The target was an Lcl C-terminal domain-containing protein from Marinomonas, possibly a single domain of it: MNKFLIASMLTGVLAVQAQAACNTSTIAATTPNENFTIDEDNGVVLDHTTGLMWKRCVEGFTGADCRSGDAMQSTFVAAVEHIDALNEGEGFAGYNDWRLPNVKELRSIVEERCARPSLNEEVFPLKNTDAADDRTTINSMTLFTSTPTSYYDSTDTFIWTVSFGTGELDRSSLQEYNYIRFFRLVRDAH

The starting design was a 64-residue minibinder: MIRFYSAKTGKLLAIAVLKDGYVIIKFPGRRPLKLLVDTNHDAINIVKAFLRDAGETEVRVEVD

Here is the predicted structure of the unmutated complex.
């Protein structure tokens, strides 16, 4: 009898684990809401600490809350070509100078007190879905930066990426594997 | 300046200029691309990746 009552309470705890894991008791937010001005109507976010303007949704997501569409995965070249086409066309929010963030810029929007995702979702919403596989993928997206790296005497070039599962840095080969990744756009705000 | 030619036809396919920690990449008939790149090695590999995606795999590179 008592063992089953304990199991019932544990079911409630498991439901909480389906959400982002944030340590709000001992770790200060690194991307607090007050750092940002959100323009929901135009789909952009001004970051006052960096002077950057972000396109609010990950590329492929649309709508004021980023809940429409599907996130784009592409090669590095295809991501740059997509951005070039956007800028040559209508642009976005009245701007045509969008780009990939460099690695330091992308790291600046990692929320260090949270995981799965390591992101302030009030500022940068992600599509909410009930499908577990889609939820896991969305909550741990690896995004391109524009920052290359290479080893001494290497013939390969890598592109730095940031995983928003935990905020980890990793690298994607341009030559050997030609990985596909997600991406989001940034510009200098002036 | 870095120039990229088709090894098959001799056609100029792209140029790249490194300046102040950036590469400016110019393809014929397109506006320039600007990326944060500070070595010839990485600039060459990035431009080759664009050219490969456009079907150009036999590329001769000249560095001035």

The site combined a helical face of the target, bearing V77, V80, E81, D84 and E88, with loops that included P148, S150, T155 and T157. Binder helix 1 spanned both parts, with H41, D42, N45 and I46 against the loops and F50 and D53 against the helix. Binder R30, R31 and L33 met the acidic stretch of that helix, while L36 and V37 lay against target N102 and P148, respectively.

None of these binders was made or assayed; all structures and effects on binding are computed predictions. Each mutant was built on the baseline, the best design up to that point, and compared with it.

## Mutant 1: F50->H

F50->H was predicted to be deleterious, and F50 stayed. In helix 1, the phenylalanine had rested on target V77, V80 and E81. Histidine reached the same residues, but its smaller, more polar ring was probably a poorer cover for the valines. Farther along the helix, binder H41 gained a hydrogen bond to the backbone of target T155, and D42 lost its bond to target S150.

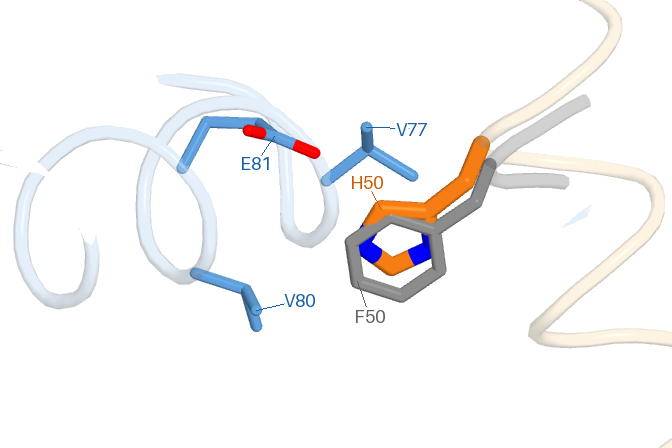
F50->H beside target V77, V80 and E81, with the old side chain gray, the new one orange and target residues blue. Throughout, dashed lines are the polar contacts of just the one model drawn; a bond that most other predictions lack is treated as absent in the text.

## Mutant 2: F50->M

The prediction for F50->M was deleterious, so it was not kept. Methionine held on to target V77 but lost V80 and E81. Binder I46 picked up target F76, while D42 lost its hydrogen bond to target S150. Together with the histidine result, this suggested that the patch favored a side chain both broad and nonpolar.

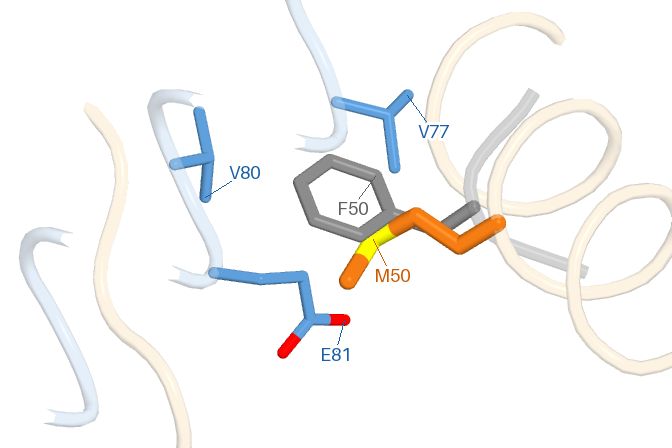
F50->M with target V77, V80 and E81.

## Mutant 3: N45->Q

N45->Q was predicted to be strongly deleterious and was dropped. From helix 1, the asparagine had hydrogen-bonded to target T157 and the backbone of T155, and also lay against T157. The mutant could not be placed reliably on the target, so its contacts were unknown. Glutamine carries the same amide one carbon farther out, which may have overshot these partners.

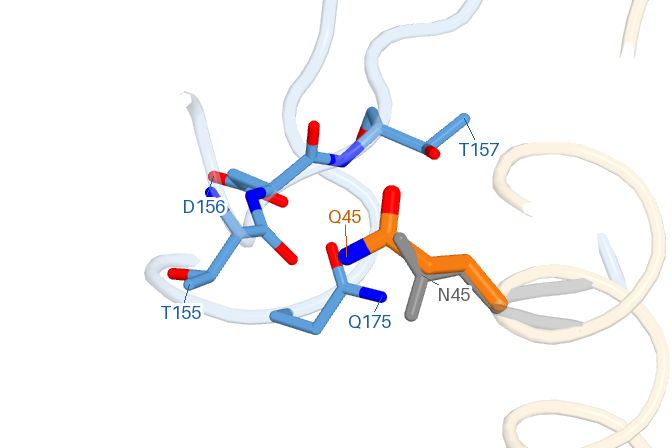
N45->Q laid onto the earlier design's pose, near target T155, D156, T157 and Q175.

## Mutant 4: D53->E

D53->E was predicted to be beneficial and became the baseline. The aspartate in helix 1 had touched only target V77. Glutamate kept that contact and also reached target T75, lying against it and forming a hydrogen bond. Here an extra carbon apparently brought the carboxylate within range of a new partner.

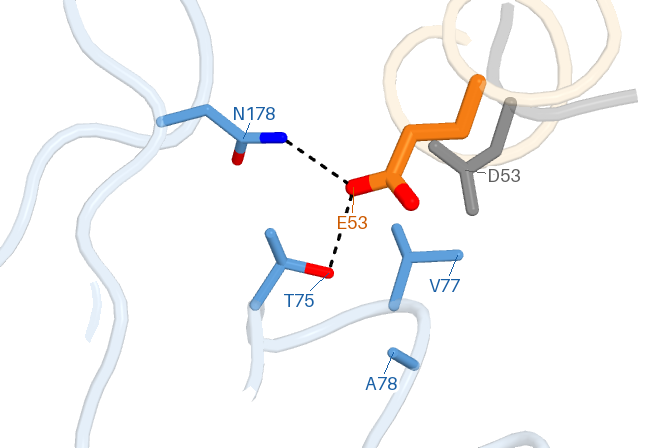
D53->E with target T75, V77, A78 and N178.

## Mutant 5: E53->Q

For E53->Q, the predicted effect was deleterious, and E53 remained. Glutamine preserved the hydrogen bond to target T75 and the contact with V77, but no longer nestled against T75. Binder R52 gained contact with target Q175, and H41 lost a hydrogen bond to the backbone of target D156. Since the two side chains are similar in length, the charged carboxylate may have been the better partner for the threonine hydroxyl.

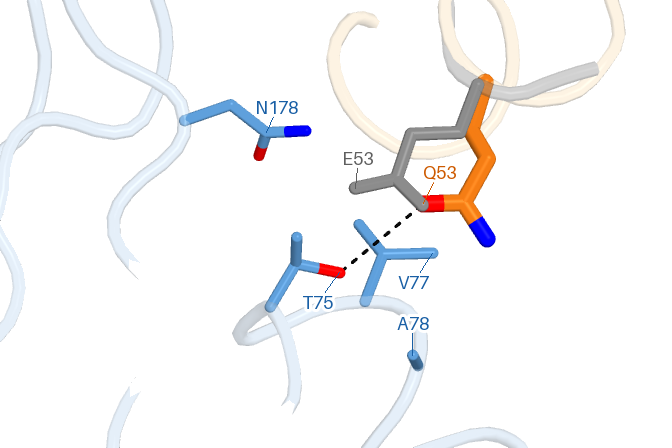
E53->Q with target T75, V77, A78 and N178.

## Mutant 6: F50->A + E53->R

The pair F50->A + E53->R was predicted to be strongly deleterious and was discarded. No dependable model of the complex emerged. Alanine removed the ring that had covered target V77, V80 and E81, and arginine put a long cation where glutamate had bonded to target T75. Either could have done the damage.

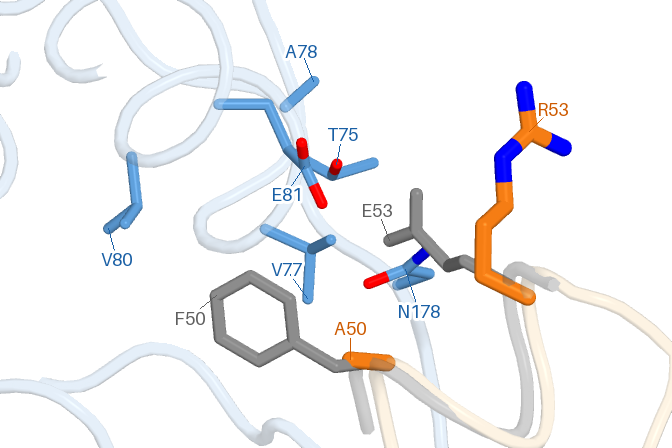
F50->A + E53->R laid onto the earlier design's pose, near target T75, V77, V80 and E81.

## Mutant 7: E53->I

E53->I was set aside, its predicted effect being strongly deleterious. The binder's position on the target became uncertain. Isoleucine might seem a match for target V77, but it cannot hydrogen-bond to T75, and its branched shape may have fitted poorly. A polar tip appeared to matter here.

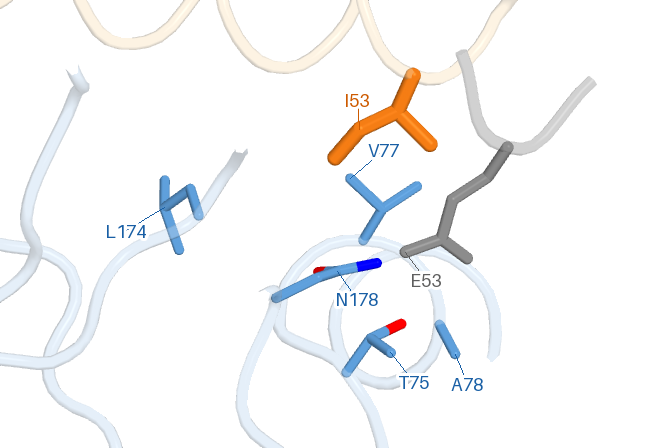
E53->I with target T75, V77, A78, L174 and N178.

## Mutant 8: V23->L + D38->T

Together, V23->L + D38->T were predicted to be beneficial, and both entered the baseline. Position 23 lay in binder strand 3 and position 38 in a loop, and neither touched the target consistently before or after. The contacts therefore did not explain the gain. Altered packing within the binder, or one less negative charge near an acidic target, could have helped, but neither substitution was tried alone.

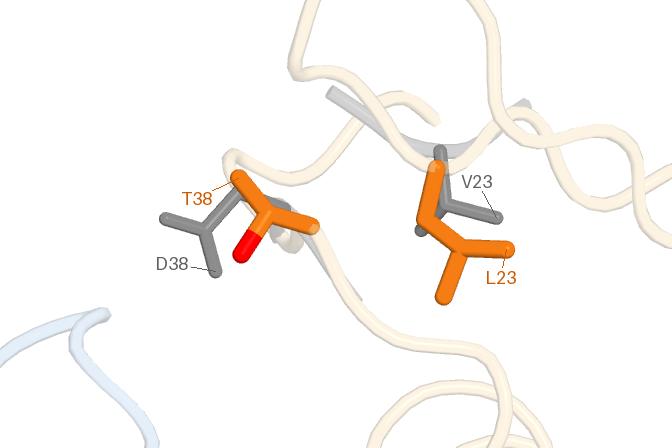
V23->L + D38->T, with no target residue close enough to be drawn.

## Mutant 9: L36->F + F50->I

L36->F + F50->I was predicted to be strongly deleterious, leaving the baseline unchanged. In strand 4, L36 had only grazed target N102, S146 and P148, whereas phenylalanine settled against N102. Isoleucine at 50 kept target V77 but lost V80 and E81, as methionine had. Binder R31 lost its hydrogen bond to the backbone of target D84, and H41 lost its hold on target S150 and T155. The smaller footprint at 50 was a plausible cause, though the new ring at 36 may have contributed.

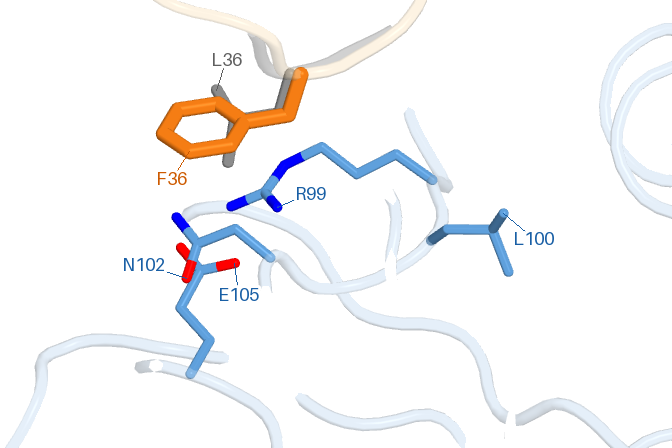
L36->F, with the old binder laid onto the new pose, near target R99, L100, N102 and E105.

## Mutant 10: V37->I

A strongly deleterious effect was predicted for V37->I, and it was not adopted. This loop residue lay against target P148 as either valine or isoleucine. The losses came in helix 1, where H41 gave up hydrogen bonds to target S150 and the D156 backbone, and I46 lost target L174. The added methyl group may have wedged the binder away from the target's loops.

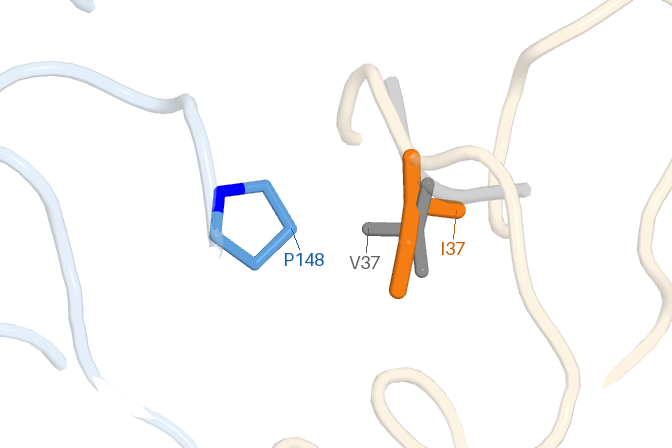
V37->I beside target P148.

## Mutant 11: D42->K + N45->R

D42->K + N45->R was predicted to be strongly deleterious and went no further. In helix 1, D42 had hydrogen-bonded to target S150 and T157 and rested on P148, while N45 had bonded to target T157, Q175 and the T155 backbone. The mutant had no reliable placement. Long cations probably could not reproduce this close polar network, although their separate effects were unresolved.

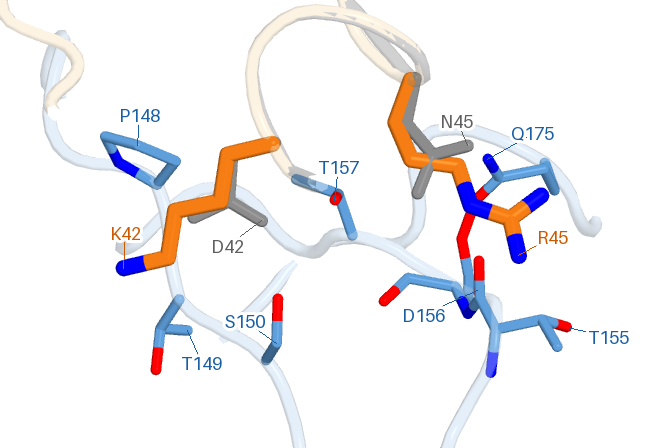
D42->K + N45->R laid onto the earlier design's pose, near target P148, S150, T155, T157 and Q175.

## Mutant 12: H41->W + E53->N

The combination H41->W + E53->N was predicted to be strongly deleterious, and neither substitution was kept. H41 had hydrogen-bonded to target S150 and the D156 backbone and lain against T155; tryptophan merely leaned on S150. Asparagine at 53, short like the original aspartate, touched target V77 without reaching T75. Binder L36 gained target N102, but D42 lost target T157 and N45 lost its bond to the T155 backbone. With contacts lost toward both ends of helix 1, the cost could not be assigned to one substitution.

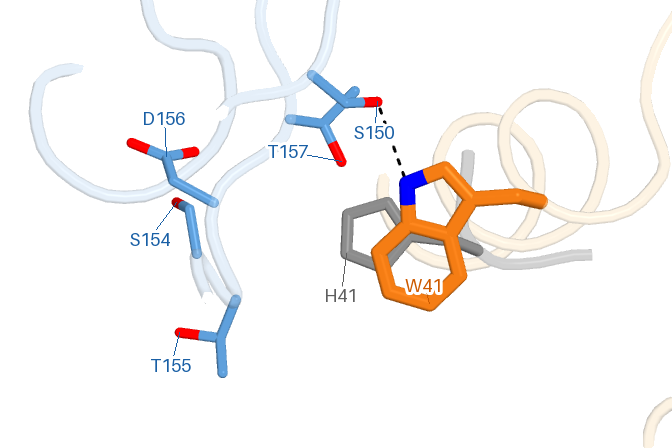
H41->W with target S150, S154, T155, D156 and T157.

## Mutant 13: L33->K

L33->K was predicted to be neutral, and the baseline kept L33. In strand 4, the leucine had lain against target D84; lysine formed salt bridges with both E81 and D84. However, binder R30 and R31 lost their own salt bridges to D84, and R31 also lost its bond to that residue's backbone. The lysine seemed to take over its neighbors' partner, with no net gain.

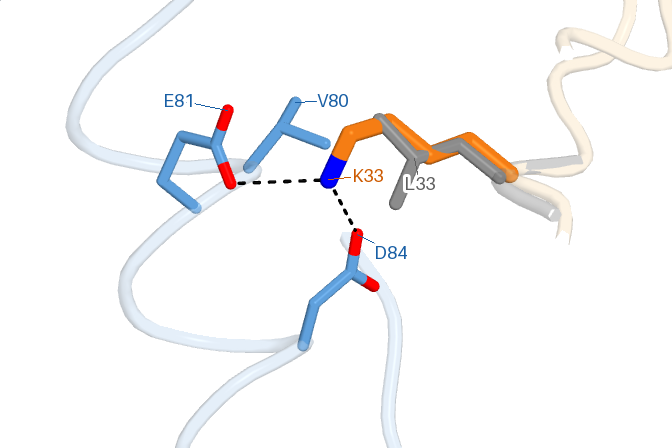
L33->K with target V80, E81 and D84.

## Mutant 14: V37->A

V37->A was predicted to be strongly beneficial and became the baseline. Alanine only brushed target P148, where valine had sat firmly. Binder L36 now rested on target S146, although H41 lost its hydrogen bond to target S150. These small shifts did not fully explain so large a gain. Still, alanine outperformed valine and valine outperformed isoleucine, suggesting that less bulk here let the binder seat more comfortably.

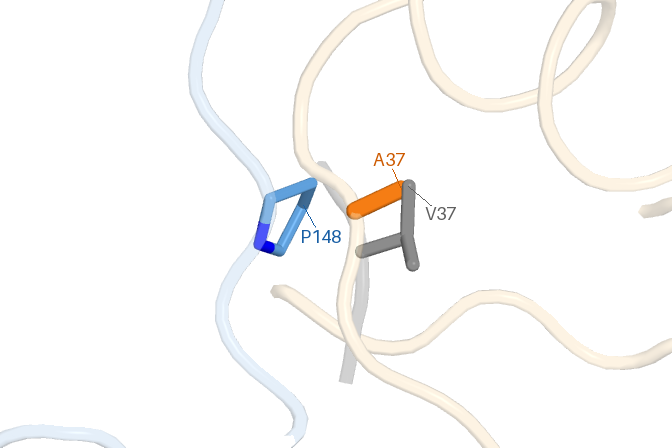
V37->A beside target P148.

## Mutant 15: L35->M

The predicted effect of L35->M was deleterious, so L35 stayed. From strand 4, leucine had pressed against target V80, whereas methionine made only glancing contact with F76 and V80. The branched leucine probably filled this nonpolar spot better than the slender, flexible methionine.

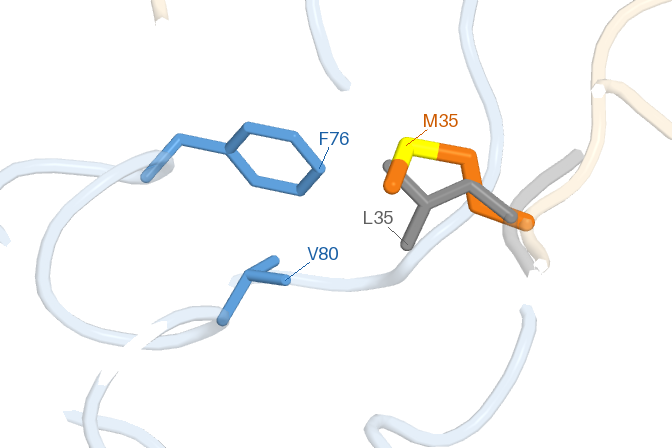
L35->M with target F76 and V80.

## The resulting design

The best design was mutant 14, carrying V23->L + V37->A + D38->T + D53->E: MIRFYSAKTGKLLAIAVLKDGYLIIKFPGRRPLKLLATTNHDAINIVKAFLREAGETEVRVEVD

It was predicted to bind far better than the starting design, and its interface was modelled with confidence.

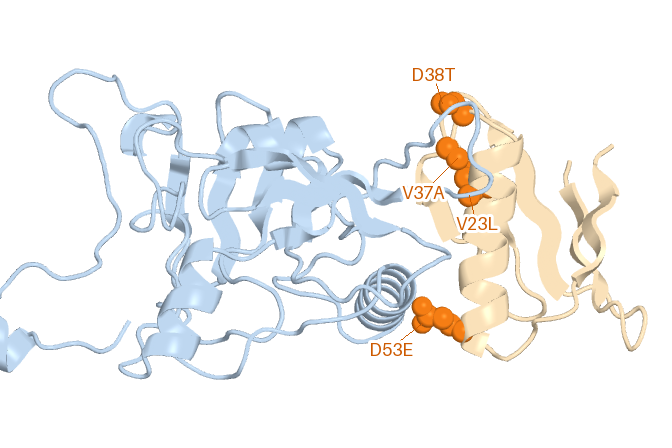
The whole final complex, with the target pale blue, the binder pale orange and side chains that differ from the start as orange spheres.

## What the predictions favored

On the target's helix, the predictions favored nonpolar cover for V77 and V80, supplied by phenylalanine at binder position 50 and leucine at 35. Histidine or methionine at 50 and methionine at 35 did less well. At 53, glutamate was the best residue tried, apparently because it combined the reach and the charged tip to engage target T75. Binder R30 and R31 paired with the acidic E81 and D84, and a further cation at 33 added nothing.

At the target's loops, the favored arrangement was the compact polar set of binder H41, D42 and N45, bonding to S150, T157, Q175 and the backbones of T155 and D156. Binder I46 lay alongside, on target P148 and L174. Every mutant that enlarged 41, 42 or 45 was predicted to be much worse, though only N45->Q was tried alone.

Beside target P148, the predictions favored a small residue at binder position 37, with alanine best and added bulk to be avoided. Away from the contact surface, binder L23 and T38 were favored as a pair, for reasons the interface did not reveal.